The binder covers a largely helical surface of SKP1-like protein 1A from Ipomoea, where hydrophobic patches lie among charged side chains and loops. All structures and binding outcomes here are computed predictions, and none comes from an experiment.

Target: MSSSGANDGEKMVRLRTNDGEEFEVAESVAALSQTIKFVVEDSSMGENSVIPLPKVDGETLAKILEYCEVHTAAGKTNAEKKEFDQKFVEVEQAELYVLLTAADYLAISELKEKLVRRVVDMIKGKTPEEIRKTFNMENDLSPEEEEEIRNENPWAL

Starting binder: DEEIEALRELAERLRELQRKGRVEAVLLRVNEERGRVLMAAQTPSGDKAVAETSGEREEVAFRNMLEVMRALFEEFIEELERAQ

The two are predicted to dock like this:
Amino acid sequence: MSSSGANDGEKMVRLRTNDGEEFEVAESVAALSQTIKFVVEDSSMGENSVIPLPKVDGETLAKILEYCEVHTAAGKTNAEKKEFDQKFVEVEQAELYVLLTAADYLAISELKEKLVRRVVDMIKGKTPEEIRKTFNMENDLSPEEEEEIRNENPWAL
Amino acid sequence: DEEIEALRELAERLRELQRKGRVEAVLLRVNEERGRVLMAAQTPSGDKAVAETSGEREEVAFRNMLEVMRALFEEFIEELERAQ
Repeated sequence: MSSSGANDGEKMVRLRTNDGEEFEVAESVAALSQTIKFVVEDSSMGENSVIPLPKVDGETLAKILEYCEVHTAAGKTNAEKKEFDQKFVEVEQAELYVLLTAADYLAISELKEKLVRRVVDMIKGKTPEEIRKTFNMENDLSPEEEEEIRNENPWAL
Repeated sequence: DEEIEALRELAERLRELQRKGRVEAVLLRVNEERGRVLMAAQTPSGDKAVAETSGEREEVAFRNMLEVMRALFEEFIEELERAQ
């Protein structure tokens, strides 16, 4: 939900994703992204300027901006933010990696840390085979590497 | 490369715990040429942490997975150090 209409004098930032979707958000919301913040600070932007974000699509950016709006909202308690964050990271594994990549690109450090923590929680206690199945990864171990592991550390297969 | 070195340092800490009997086995295999890293550790009770890179070609995906691996093994070590 956008809350951009109420504040007299708050500057808006316009963003365009790699699939052509455009977003308009308060500068305070966008500033959670160091990537966007640096562009805003380093350019002589006119009122109608649009910041292109070539490494993120509209669906992903919409979710990330919702995170940013929650975390900049004056009316949200710490408990409400925590509840939001817990639900935010409860997504399928493929989406989690998309969000992590986008958070890294946008340089939103606290979000990236939460996404990293969620991936850690998903892989804790699993074997390499279980992790590969969960994330559609290939087993790139050579037969020689597998034999060495099997002889010394079979539990790691 | 800095992220791989951080994993080597964590592996050294796990080997120190192994000498103290808190860790049964430690494995770190790095294939820099193929961008593959496997790290694993197991306690005498059978608790374990295991993670590997996905073989991703993109630098960002590979780096993010190394950061996940670092976080996982830092947590594993911290839990072991807290347990008495």

Below, residues numbered up to 84 are the binder's and higher numbers are the target's. Each mutant is built on, and compared with, the best design so far, called the incumbent.

Leu27, on the binder's first strand, grazes Asn153 and Ala156. How would a mutant differing only by L27I compare? Predicted affinity is roughly unchanged. Ile27 rests against Asn153, but exchanging similar hydrophobic side chains seems to matter little here.

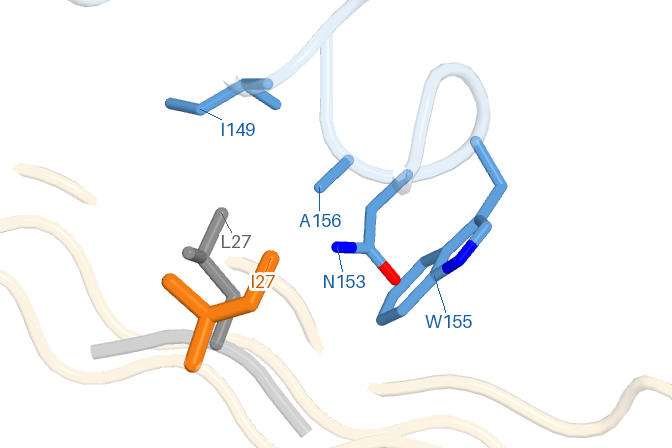
L27I beside Asn153 and Trp155, with the old side chain gray, the new one orange and target residues blue. In every panel, a dashed line is a polar contact in that particular model; the text goes by what most predictions agree on, which may be fewer bonds.

Arg36, on the second strand, lies against Asp140. Does R36H undermine the incumbent? No, it greatly improves predicted binding and is carried forward. His36 touches both Asp140 and Leu141, while Arg34 gains a hydrogen bond to the Asp140 backbone. The compact ring probably fits this target loop better than a long, flexible chain.

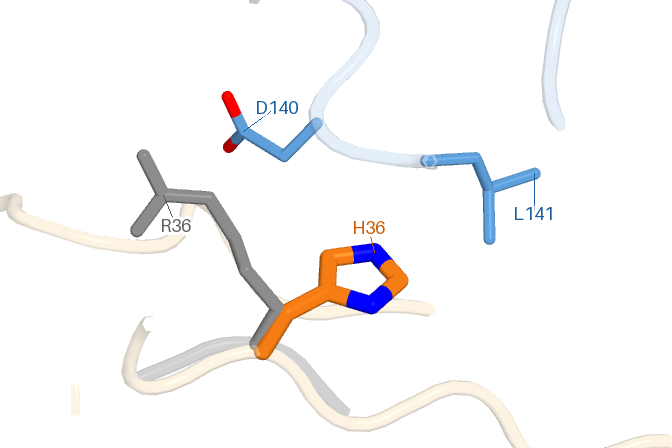
R36H with Asp140 and Leu141.

Ala25 touches Trp155, Leu38 grazes Pro128 and Ile149, Arg57 grazes Met137 and Glu138, and Glu67 pairs with Lys112 while lying near Asp104. Is A25L/L38I/R57Q/E67V favourable? It is strongly unfavourable in the prediction. Leu25 still meets Trp155, Ile38 makes only glancing contact, Gln57 makes no lasting contact, and Val67 trades the salt bridge for packing on Val116. His36 also loses Asp140. No single replacement can be blamed.

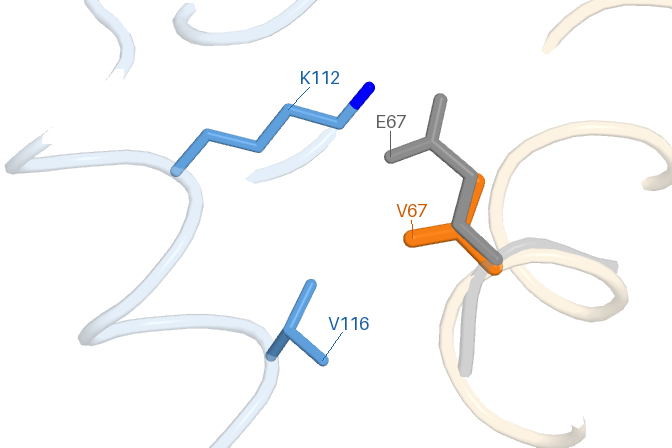
E67V with Lys112 and Val116.

Val50, on the third strand, sits against Pro128. Is V50A a good idea or a bad one? A bad one, as predicted binding drops. Ala50 still reaches Pro128, but presumably fills the space less fully than branched valine.

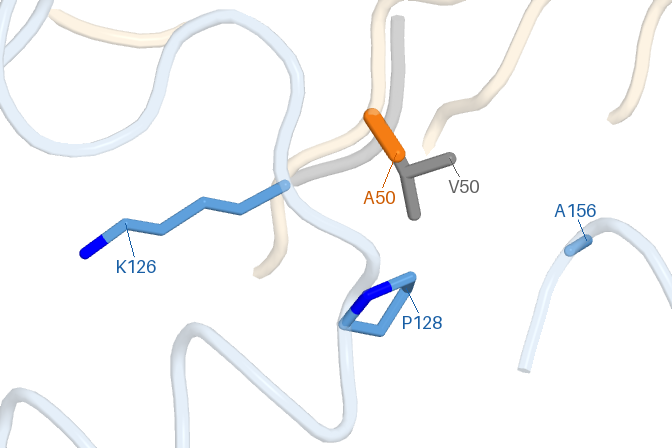
V50A with Lys126, Pro128 and Ala156.

Arg29, on the first strand, lies along Glu145 and Ile149 and forms a salt bridge with Glu148. Is a colleague right that R29G binds more poorly? Yes, according to the prediction. Gly29 keeps none of these contacts. Lost packing may be responsible, along with glycine's tendency to loosen a strand.

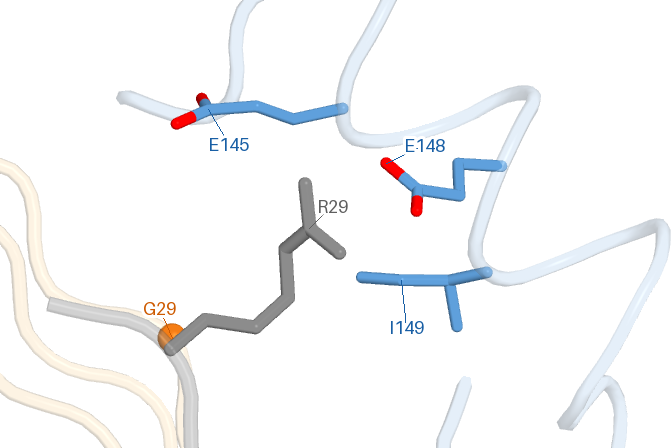
R29G with Glu145, Glu148 and Ile149.

Glu75, on the second helix, forms salt bridges with Arg117 and Lys124. Would ordering E75V give a better binder? No, it is expected to be worse. Val75 only brushes Arg117, which suggests that this positively charged patch needs an acidic partner.

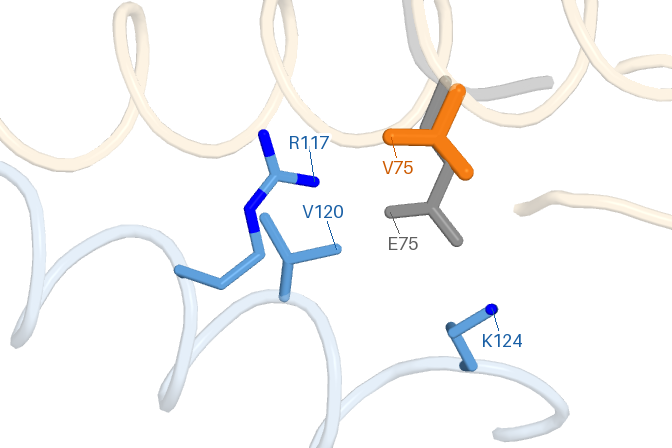
E75V with Arg117, Val120 and Lys124.

Ser54, on the third strand, lightly touches Met137 and Asp140. How would S54D compare in affinity? It is predicted to be comparable. Asp54 packs against Met137 but brings negative charge near Asp140, and the effects may cancel.

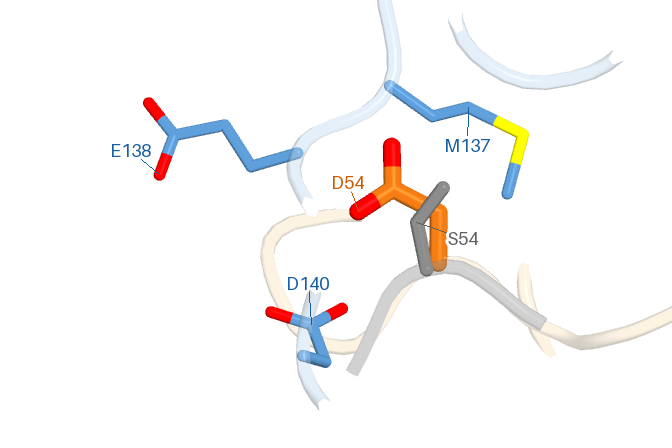
S54D with Met137, Glu138 and Asp140.

Arg57, in a binder loop, skims Met137 and Glu138. Does R57W undermine the incumbent? No, it keeps pace in the prediction. Trp57 settles against Met137, though added packing at this apparently peripheral position brings no clear gain.

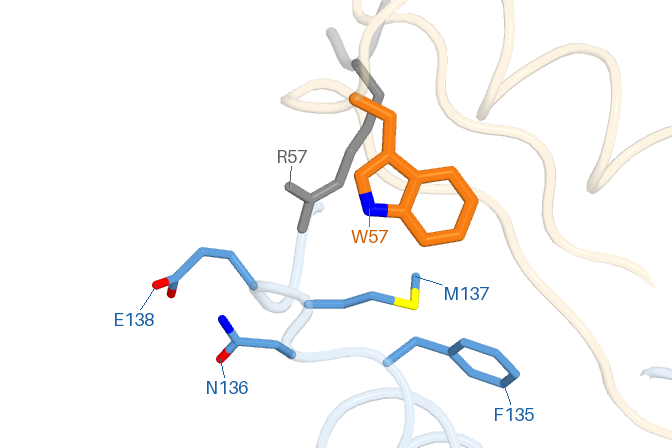
R57W with the target's Phe135 through Glu138.

Gln42 touches Trp155, Val50 touches Pro128, Glu52 pairs with Arg132, and Glu75 pairs with Arg117 and Lys124. Is Q42Y/V50F/E52Q/E75A favourable or unfavourable? Its predicted effect is very unfavourable. Tyr42 and Phe50 keep the same partners, Gln52 holds Arg132 by only a hydrogen bond, and Ala75 scarcely reaches Arg117. Losing the salt bridges plausibly contributes, as E75V suggests, but the replacements cannot be judged separately.

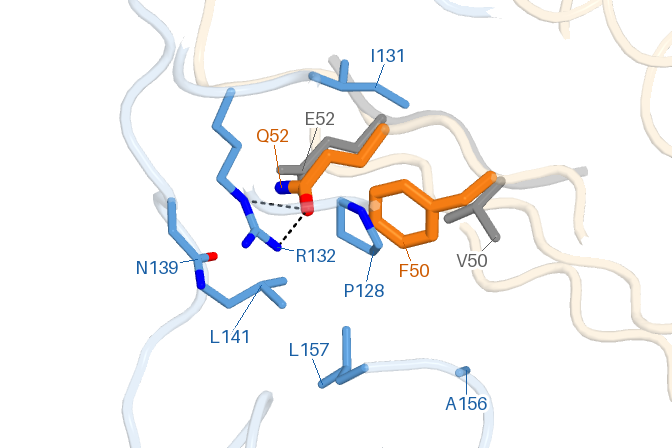
V50F/E52Q with target residues including Pro128, Ile131 and Arg132.

Gln42, on the second strand, leans on Trp155. Is Q42L alone a good idea? Yes, predicted affinity rises, and this mutant becomes the incumbent. Leu42 has the same partner, and its nonpolar side chain probably suits the indole ring better than a polar amide does.

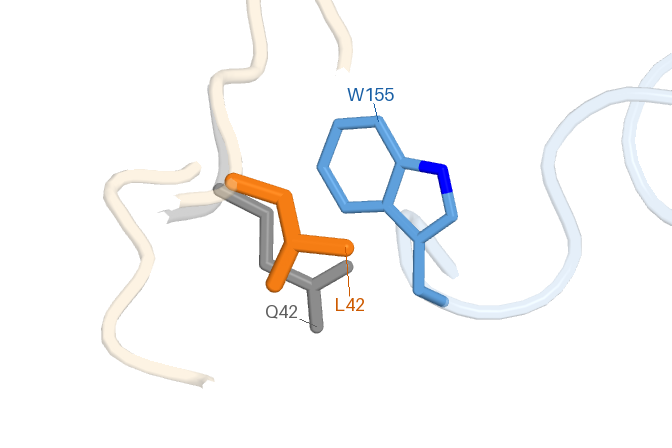
Q42L with Trp155.

His36 contacts Asp140 and Leu141. Is a colleague right that H36R binds more poorly than the incumbent? Yes, much more poorly by prediction. Arg36 touches only Asp140, and Arg34 loses both its hydrogen bond to the Asp140 backbone and its salt bridge with Glu145. This reversal supports the idea that histidine helps seat its neighbour as well as itself.

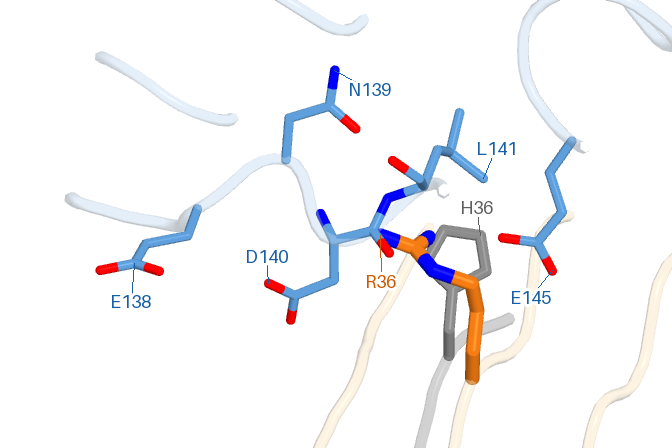
H36R with target residues including Asp140, Leu141 and Glu145.

Glu67, on the second helix, pairs with Lys112 and touches Val116. Would ordering E67T give a better binder? No, the prediction is for an equivalent one. Thr67 keeps only the Val116 contact, so this salt bridge appears dispensable.

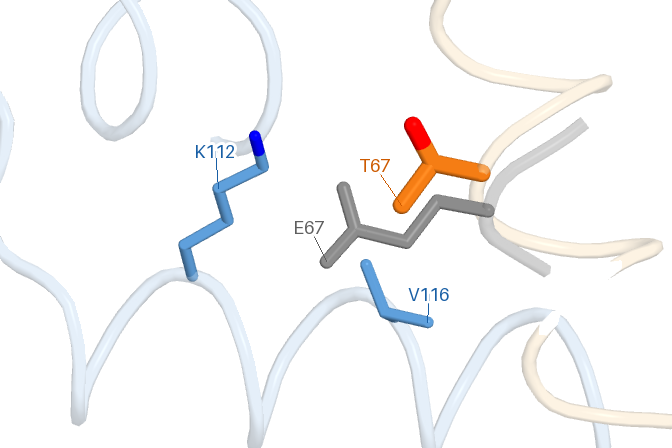
E67T with Lys112 and Val116.

In the current incumbent, Ser54 lies against Asp140 and hydrogen-bonds to it. What affinity would S54R have? Its predicted affinity is far lower. Arg54 reaches Met137, Asn139, Asp140 and the Glu138 backbone, but loses the Asp140 hydrogen bond and approaches positively charged Arg132. Since the smaller aspartate is tolerated, bulk and repulsion from Arg132 are likely causes.

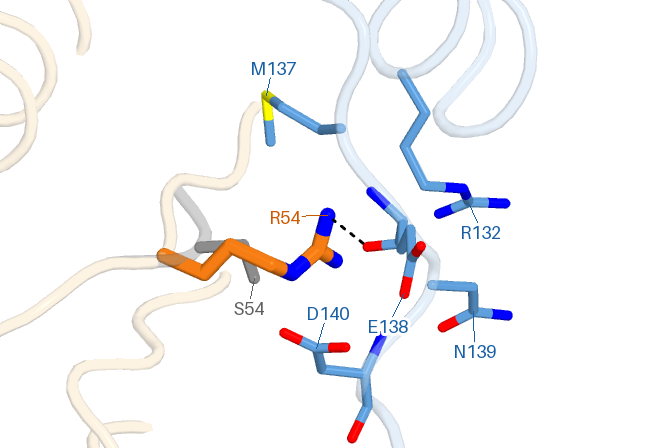
S54R with Arg132 and the target's Met137 through Asp140.

Val68, on the second helix, nestles against Val116, Val119 and Val120. Does V68W undermine the incumbent? Yes, severely, in the prediction. Trp68 reaches Tyr97, Leu100 and Phe135 and keeps Val116 and Val119, but loses Val120. Despite its wider reach, the ring is probably too large for a spot where valine fits.

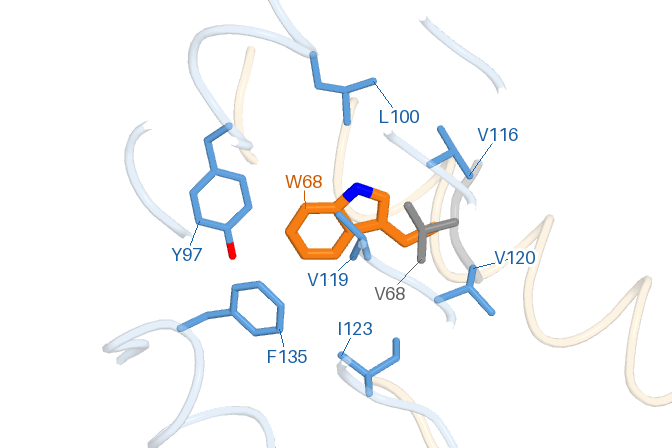
V68W with target residues including Tyr97, Val116, Val119, Val120 and Phe135.

Arg29 pairs with Glu148 and touches Ile149, Asn31 grazes Glu145, Asn64 touches Leu100, and Met65 brushes Tyr97, Val119, Ile123, Ile131 and Phe135. Is R29Q/N31D/N64L/M65F favourable or unfavourable? It is favourable for predicted binding, and all four replacements are kept. Leu64 spreads over Leu100, Thr101 and Asp104. Phe65 packs among Tyr97, Ile123, Ile131, Phe135 and Met137, and its backbone hydrogen-bonds to Tyr97. Gln29 keeps Ile149 but gives up the salt bridge, and Asp31 puts like charge near Glu145. Fuller hydrophobic packing may outweigh these apparent costs, though no mutant isolates it.

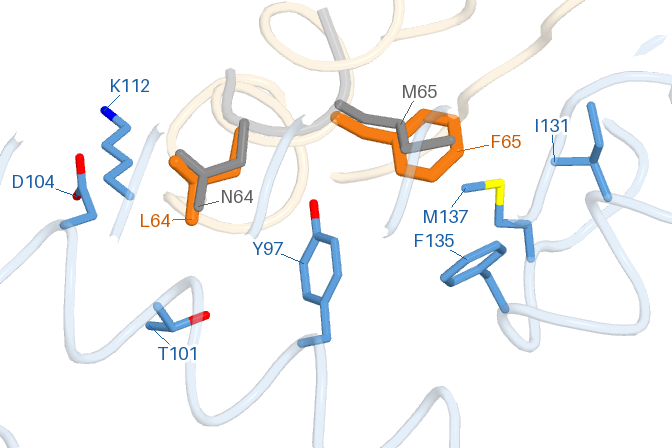
N64L/M65F with target residues including Tyr97, Thr101, Asp104, Ile131 and Phe135.

The best design overall carries R29Q/N31D/R36H/Q42L/N64L/M65F. It is predicted to bind far better than the starting binder, with a confidently modelled interface.

Final binder: DEEIEALRELAERLRELQRKGRVEAVLLQVDEERGHVLMAALTPSGDKAVAETSGEREEVAFRLFLEVMRALFEEFIEELERAQ

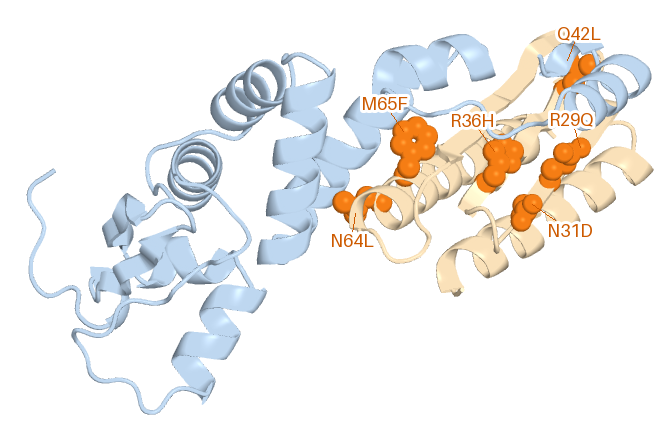
The whole final complex, with the target pale blue, the binder pale orange and side chains that differ from the start as orange spheres.

The predictions favor a binder that matches this target's hydrophobic patches with side chains of the right size: leucine at 42 on Trp155, valine at 50 on Pro128, and valine at 68 by Val119 and Val120. Leucine at 64 and phenylalanine at 65 appear to suit the region around Leu100, Tyr97 and Phe135, although they are supported only as part of a group.

Among polar positions, the predictions favor histidine at 36 against Asp140 and Leu141, glutamate at 75 facing Arg117 and Lys124, a small residue at 54, and a side chain at 29 that reaches Ile149. Positions 27, 57 and 67 each tolerate the single replacement tried. The predictions argue against arginine at 36 or 54, tryptophan at 68, glycine at 29, alanine at 50, and removing the charge at 75.